# Mutating a nanobody against Protein yippee-like

The target is Protein yippee-like, from Mesangiospermae.

Target sequence: MGRLFVLTLEGKIYSCKHCGTHLALSESIVSKSFHCRHGKAYLFSKVVNVTSGEIENRMMMTGMHTVADIFCVCCGSIVGWKYETAHEKSQKYKEGKSVLERFKISGPDGSHYWASHETHVAGSDADDV

Starting nanobody, numbered sequentially along the chain: QVQLQESGGGLVQPGGSLRLSCAASGRISGDDILSWFRQAPGKEREFVATARWSGGRTFYADSVQGRFTVSRDNAKNTVYLQMNSLKPEDTAVYYCAILKIYDYLKAKLYWGQGTQVTVSS

Here is the predicted structure of the unmutated complex.
């Protein structure tokens, strides 16, 4: 059977902005101090209802990582990335975790986050900790 | 590997219509997701519409809901964006994209080259 299964979460849910698919719970937030090219991003310990793109090397503000973009399984929107490996020992806490870009998701109270219209930081994970 | 070529862009007056086409070269499977994005000068690329190749649900950005319609012609490996009631704020380069889904865990995103749409009085 080759069907896509979509999980329904309960609690304080972050959802895909375009199609409403549940992506993560607030309780899974590891850090709100991440950044993407378009503004703020959150690191989650667990993200559901996504598919992973190709693993690629990406030079981030905190050093070299291997990551894969993650896409909403229902609408195909790029919602963030998943860390596969981190080169720096201090950054290995990110491995297996995923970043969701805040402007790509709706918060538990229906709140939206506006992306920065002008950003000079390209390809950054912005893991400032 | 998939290559995408958009066509059908042009200059149109407010209230007018355009139909964009995106022809794909290569195999498209039923699980693949086809999308339209657009990028206005000085702005980030934004989502417009999406549909799964096998059919089913379509999704639209709020700003185009009710005015734009996505469709596909499986025999021609082509997806269309019918744009009606066009407004100056619809002016952008329109990109076709396909998310090829190889497994429930793996995907690859391919982009077209873009086609310009200009809505001007």
């Amino acid at each position: 059977m080759g069907r896509l299964f979509v999980l329904t979460l309960e609690g304080k849910i972050y959802s895909c902005k375009h199609c409403g698919t549940h992506l993560a719970l607030s309780e899974s937030i590891v850090s709100k101090s991440f950044h993407c090219r378009h503004g703020k991003a959150y690191l989650f310990s667990k993200v559901v209802n996504v598919t992973s793109g190709e693993i690629e090397n990406r030079m981030m503000m905190t050093g070299m990582h291997t990551v894969a973009d993650i896409f909403c399984v229902c609408c195909g929107s790029i919602v963030g990335w998943k860390y596969e490996t981190a080169h720096e020992k201090s950054q290995k806490y990110k491995e297996g975790k995923s970043v969701l870009e805040r402007f790509k998701i709706s918060g538990p109270d229906g709140s939206h986050y506006w992306a920065s219209h002008e950003t000079h930081v390209a390809g950054s994970d912005a893991d400032d900790v | 590997q998939v290559q995408l070529q958009e066509s059908g862009g042009g200059l149109v007056q407010p209230g007018g219509s355009l139909r964009l086409s995106c022809a794909a070269s290569g195999r498209i499977s039923g699980d693949d997701i086809l999308s339209w994005f657009r990028q206005a000068p000085g702005k980030e690329r934004e989502f417009v519409a999406t549909a799964r190749w096998s059919g089913g649900r379509t999704f639209y950005a709020d700003s185009v809901q009710g005015r734009f319609t996505v469709s596909r012609d499986n025999a021609k490996n082509t997806v269309y964006l019918q744009m009606n009631s066009l407004k100056p704020e619809d002016t952008a380069v329109y990109y076709c994209a396909i998310l090829k889904i190889y497994d429930y865990l793996k995907a690859k995103l391919y982009w077209g080259q873009g086609t310009q749409v200009t809505v001007s009085s």

Every structure and binding outcome here comes from prediction, and none from measurement.

## Design 1: Asp103Ser

Binder Asp103, in CDR3, only grazes target Thr51. Per the model, Asp103Ser moves binding upward, and this design becomes the parent.

The backbone of Ser103 hydrogen-bonds to target Thr51, and binder Ile101 settles against the same residue. Binder Tyr104 bonds to the backbone of target Phe5 and takes over from Leu105 in pairing, backbone to backbone, with target Ser52. A small, uncharged side chain probably lets the loop fit this strand better.

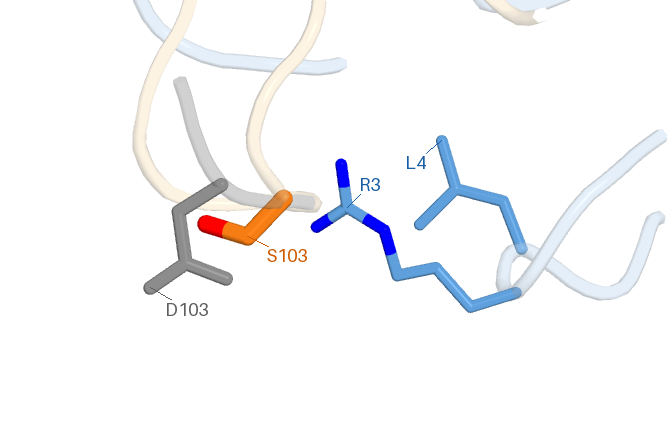
Asp103Ser near target Arg3 and Leu4, with the old side chain gray, the new one orange and target residues blue. Here and below, any dashes link polar atoms that lie close in one sampled model; the discussion ignores those that don't recur across predictions.

## Design 2: Ile33Met/Tyr104Ile/Lys106Tyr

Binder Ile33, in CDR1, rests on target Cys75 and Gly76. In CDR3, Tyr104 touches target Leu4 and Val73 and bonds to Phe5, Thr51 and Ser52, while Lys106 brushes the last two. After these mutations, the binder is expected to show a large loss in affinity.

Met33 lies against target Cys74 and Cys75, and Tyr106 reaches target Thr51, Gly53 and Glu54. Ile104 keeps target Leu4 and Thr51 but loses its other partners, including Ser52. Poorer strand pairing may contribute, though no mutation is isolated.

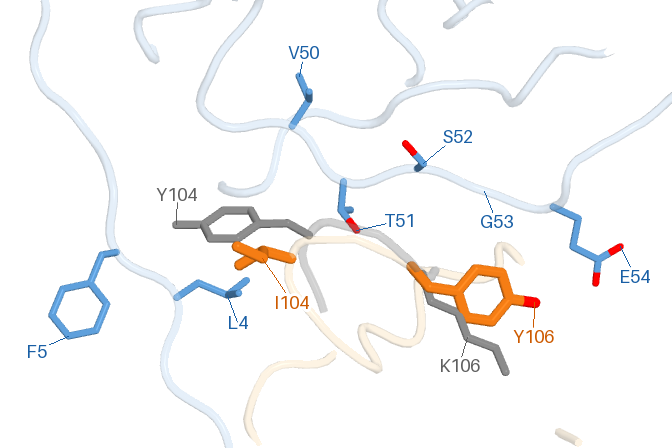
Tyr104Ile and Lys106Tyr with target Leu4, Phe5 and Val50 through Glu54.

## Design 3: Thr50Asn/Ala107Phe

Binder Thr50, in CDR2, touches target Cys75 and bonds to its backbone. Ala107, in CDR3, sits against target Thr51 and pairs with the Ser52 backbone. Think of Thr50Asn/Ala107Phe as a major downgrade to predicted binding.

The model finds no reliable placement for the binder. A phenyl ring may be too large so close to the target strand, though Asn50 could also be responsible.

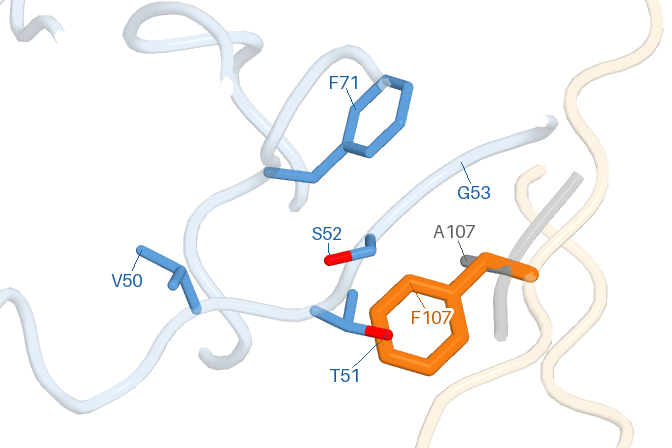
Ala107Phe laid onto the parent's pose, with target Val50 through Gly53 and Phe71.

## Design 4: Phe59Lys/Tyr102Glu

Binder Phe59, in CDR2, covers target Cys19 and Cys75, while Tyr102, in CDR3, has no lasting target contact. With Phe59Lys/Tyr102Glu, computed binding deteriorates sharply versus the parent.

The binding mode becomes uncertain. Lysine is plausibly a poor substitute for a ring lying over cysteines, but Glu102 might also disturb its own loop.

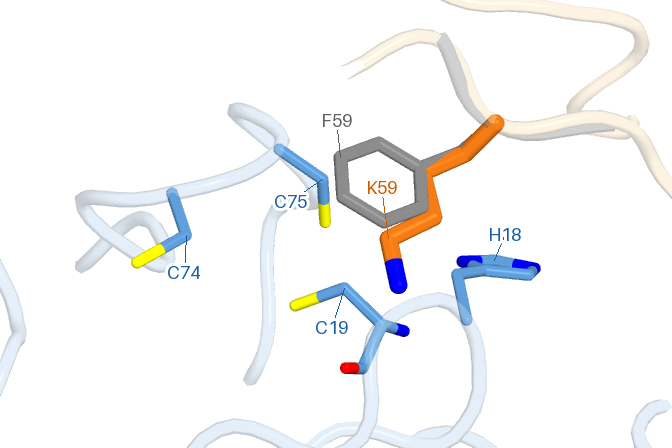
Phe59Lys laid onto the parent's pose, with target His18, Cys19, Cys74 and Cys75.

## Design 5: Thr50Asn/Phe59Leu/Ser103Asp

Binder Thr50 and Phe59 both meet target Cys75, Phe59 also touches target Cys19, and the Ser103 backbone bonds to target Thr51. The predicted binding call for this trio is a heavy loss.

No dependable complex emerges. Ser103Asp undoes the mutation from Design 1, and the other two may loosen the fit around the target cysteines. Their shares cannot be separated.

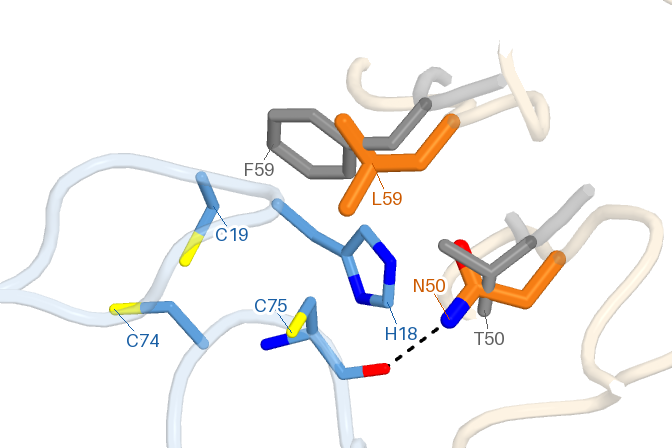
Phe59Leu and Thr50Asn with target His18, Cys19, Cys74 and Cys75.

## Design 6: Ile101Phe/Lys106Arg

In CDR3, binder Ile101 leans on target Thr51, and Lys106 lightly touches target Thr51 and Ser52. Per the model, binding moves neither up nor down appreciably, so the parent stays.

Phe101 adds target Val73. Arg106 bonds to target Thr51 and Gly53 and forms a salt bridge with Glu84. However, binder Ser103 loses its bond to target Thr51, and the pairing with target Ser52 passes back from Tyr104 to Leu105. The gains and losses appear to cancel.

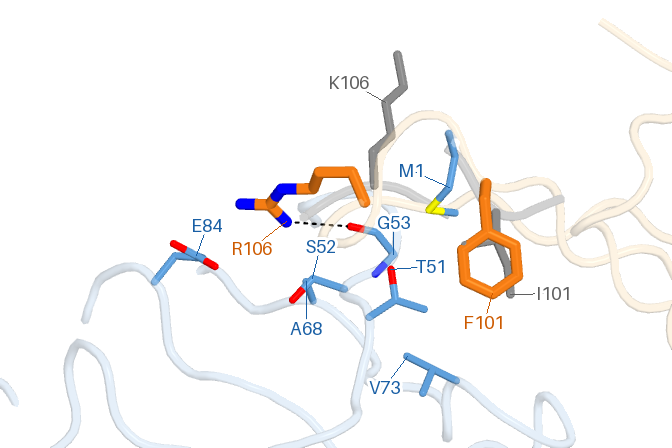
Lys106Arg and Ile101Phe with target residues including Thr51, Ser52, Gly53, Val73 and Glu84.

## Design 7: Tyr104Thr

Binder Tyr104 contacts target Leu4, Phe5 and Val73, and its backbone bonds to target Thr51 and Ser52. After Tyr104Thr, the binder is predicted to show rough parity in affinity with the parent, which is retained.

Thr104 keeps only the backbone pairing with target Ser52. This single mutation suggests that the aromatic ring is dispensable, despite how much of the target it touches.

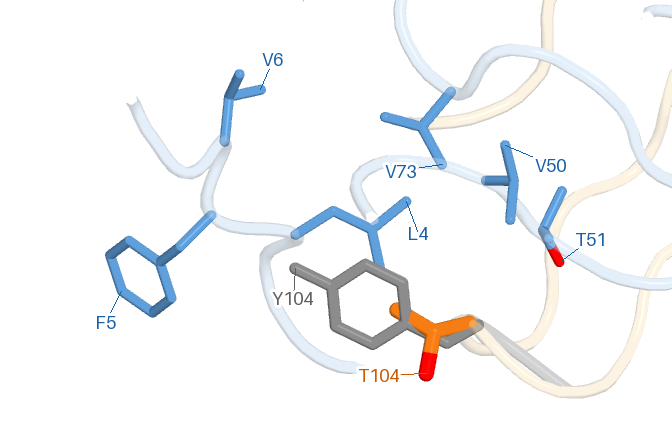
Tyr104Thr with target Leu4, Phe5, Val6, Val50, Thr51 and Val73.

## Design 8: Tyr104Asp/Lys108Leu/Leu109Met

In CDR3, binder Tyr104 lies by target Leu4 and Val73, Lys108 forms a salt bridge with target Glu54, and Leu109 rests on target Phe71. Think of these mutations as a severe downgrade to modelled binding.

The binder cannot be placed with confidence. Leucine cannot make the salt bridge, and aspartate brings charge toward a nonpolar patch. Either could be costly, and the effect of Met109 is unknown.

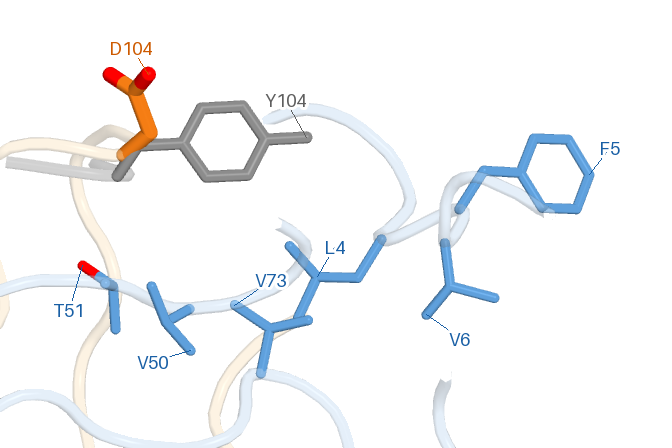
Tyr104Asp with target Leu4, Phe5, Val6, Val50, Thr51 and Val73.

## Design 9: Asp31Tyr/Ile101Lys/Tyr104Phe

Binder Asp31, in CDR1, skims target Met1 through Arg3. Ile101 touches target Thr51, and Tyr104 bonds to target Phe5, Thr51 and Ser52. With these three mutations, predicted binding falls far below the parent's.

Tyr31 meets target Gly2, but Lys101 and Phe104 hardly engage the target. Binder Leu105 picks up the pairing with target Ser52, while Ser103 loses its bond to target Thr51 and framework Glu44 its salt bridge with target Arg37. CDR3 seems to loosen, perhaps because Lys101 puts charge near target Leu4 and Val73.

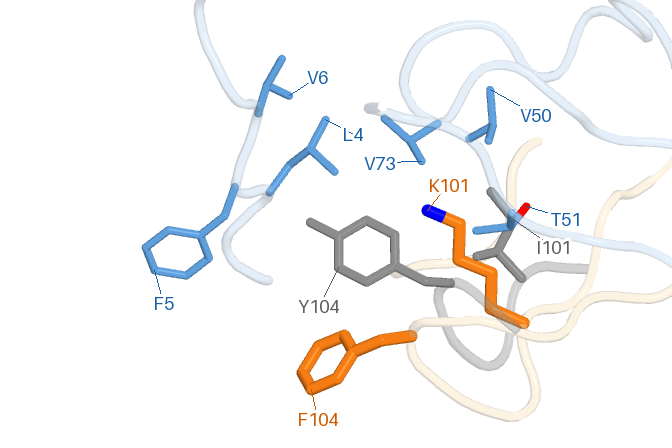
Tyr104Phe and Ile101Lys with target Leu4, Phe5, Val6, Val50, Thr51 and Val73.

## Design 10: Tyr104Leu/Leu109Arg

Binder Tyr104 spans target Leu4, Phe5 and Val73 while bonding to Thr51 and Ser52. Binder Leu109 touches target Phe71. The computed binding call is a gain, and both mutations pass into the new parent.

Leu104 preserves the backbone bonds to target Thr51 and Ser52, and binder Asp31 now meets target Leu4. Arg109 still lies on target Phe71 and adds a hydrogen bond to the Gly76 backbone. Arginine's long stem and polar tip plausibly suit this spot, although Leu104 may share the credit.

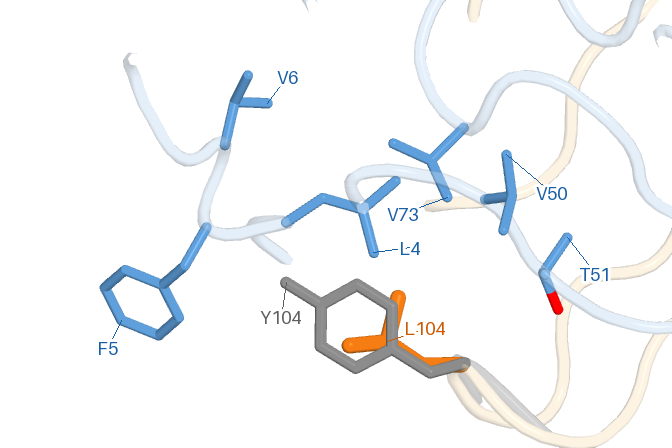
Tyr104Leu with target Leu4, Phe5, Val6, Val50, Thr51 and Val73.

## Design 11: Ile33Val/Gly55Asp/Ala107Ser

Binder Ile33 now touches target Cys74 through Gly76, and Gly55, in CDR2, has no stable contact. Ala107 lies against target Thr51 and pairs with Ser52. Per the model, binding moves upward, and all three mutations are carried forward.

Ser107 keeps alanine's contacts and adds hydrogen bonds to target Thr51 and the Ser52 backbone. Val33 retains target Cys75 and Gly76, while Asp55 makes no steady contact. Binder Ser35 gains a bond to the target Cys75 backbone, and Arg52 trades its bond to target Val73 for contact with Cys74. The compact hydroxyl at 107 is a likely contributor, but it is not tested alone.

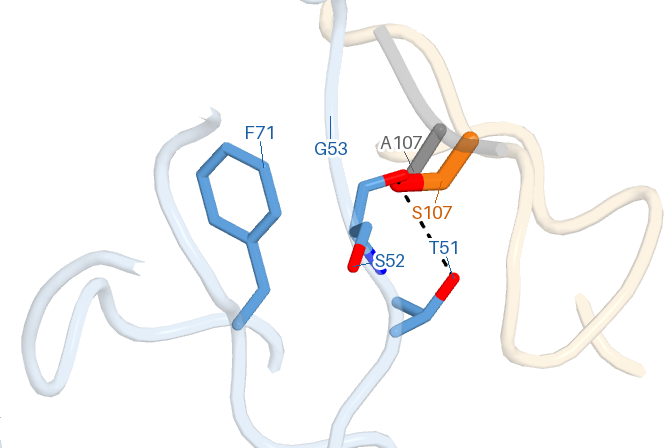
Ala107Ser with target Thr51, Ser52, Gly53 and Phe71.

## Design 12: Ser107Tyr

Binder Ser107 nestles against target Thr51 and bonds to both Thr51 and Ser52. After Ser107Tyr, the binder is expected to lose much of its affinity.

The model no longer settles on a pose, and here one mutation is responsible. Tyrosine also has a hydroxyl, but its ring probably cannot fit where the two backbones pair.

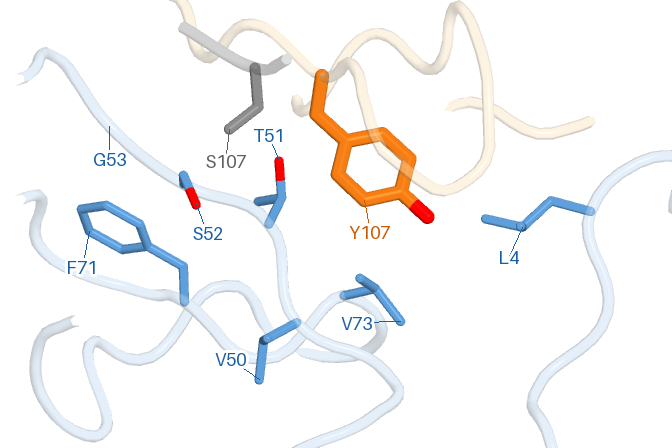
Ser107Tyr with target Leu4, Val50 through Gly53, Phe71 and Val73.

## Design 13: Arg52Glu/Ser107Thr

Binder Arg52, in CDR2, lies against target Cys74, and Ser107 bonds to target Thr51 and Ser52. Think of Arg52Glu/Ser107Thr as a steep downgrade to predicted binding.

No trustworthy arrangement is found. Threonine's extra methyl may crowd the target strand, or the shorter, oppositely charged Glu52 may fit poorly. This design cannot distinguish the two.

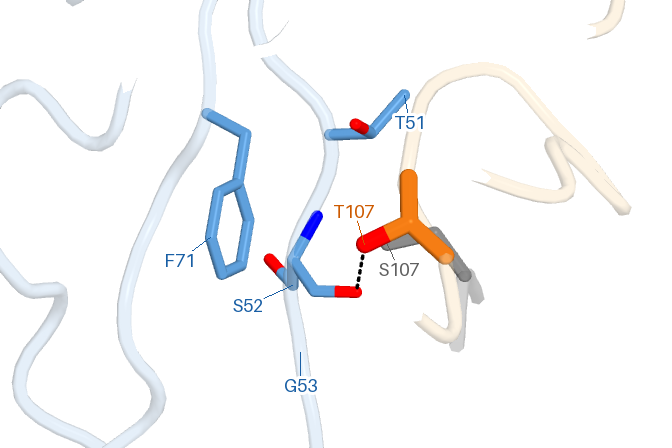
Ser107Thr with target Thr51, Ser52, Gly53 and Phe71.

## Design 14: Arg109Pro

Binder Arg109 rests on target Phe71 and bonds to the Gly76 backbone. With Arg109Pro, modelled binding deteriorates greatly versus the parent.

Pro109 still touches target Phe71, but the hydrogen bond disappears, the binder shifts, and its Phe59 leaves target Cys75. Proline donates no hydrogen bond and restricts the backbone, so it probably distorts CDR3 as well.

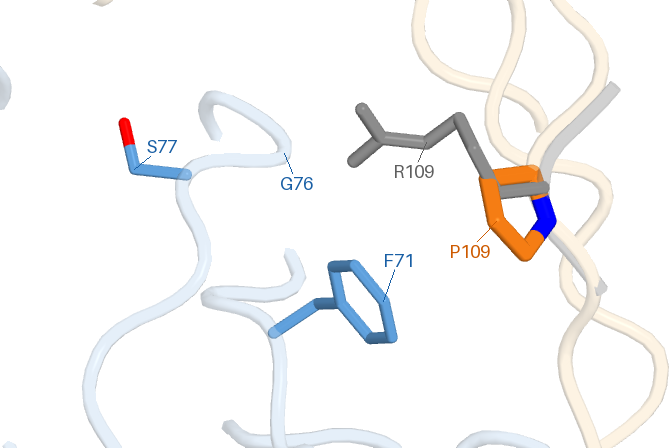
Arg109Pro with target Phe71, Gly76 and Ser77.

## Design 15: Val33Phe/Leu99Ser/Ser107Tyr

Binder Val33 touches target Cys75 and Gly76, Leu99 in CDR3 touches target Phe71, and Ser107 bonds to target Thr51 and Ser52. The predicted binding call is a large loss.

The binder has no convincing pose. Ser107Tyr does this by itself in Design 12, so little can be learned about Phe33 or Ser99.

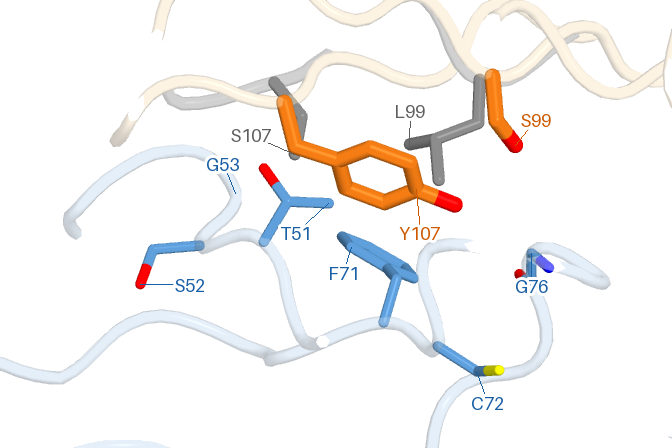
Ser107Tyr and Leu99Ser laid onto the parent's pose, with target Thr51 through Gly53, Phe71, Cys72 and Gly76.

## The best design

Design 11 is the best overall, carrying Ile33Val/Gly55Asp/Asp103Ser/Tyr104Leu/Ala107Ser/Leu109Arg. It is predicted to bind far better than the starting nanobody, with a confidently modelled interface.

Final sequence: QVQLQESGGGLVQPGGSLRLSCAASGRISGDDVLSWFRQAPGKEREFVATARWSDGRTFYADSVQGRFTVSRDNAKNTVYLQMNSLKPEDTAVYYCAILKIYSLLKSKRYWGQGTQVTVSS

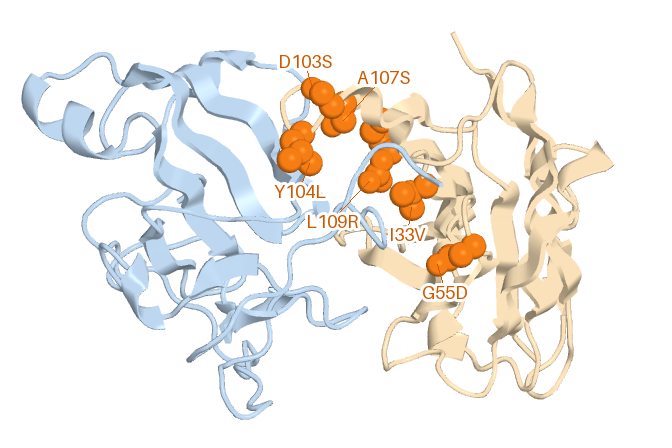
The final complex, with the target pale blue, the binder pale orange and side chains that differ from the start as orange spheres.

## What this target wants from a binder

The predictions favor a CDR3 whose backbone lies closely along target Thr51 and Ser52. Serine is preferred to aspartate at binder position 103, and a small residue, serine or alanine, suits 107. Position 104 needs no ring, since threonine is tolerated and leucine appears in the best design.

Around that pairing, the favored binder sets nonpolar Ile101 against target Leu4, Thr51 and Val73, and Leu99 against target Phe71. Binder Arg109 spans target Phe71 and Gly76, while Lys108 offers a positive charge to target Glu54.

At the target's Cys74 to Gly76 loop, the favored design uses Val33, Arg52 and Phe59 for surface contact, with Ser35 and Thr50 as small hydrogen-bonding partners. Framework Phe47 meets target His18, and Glu44 meets target Arg37 and His38, though neither is varied here.

The predictions argue most clearly against tyrosine at binder position 107 and proline at 109. They also caution against replacing Thr50, Arg52, Phe59 or Lys108, and against Lys101 or Asp104, but that evidence comes only from combined mutations.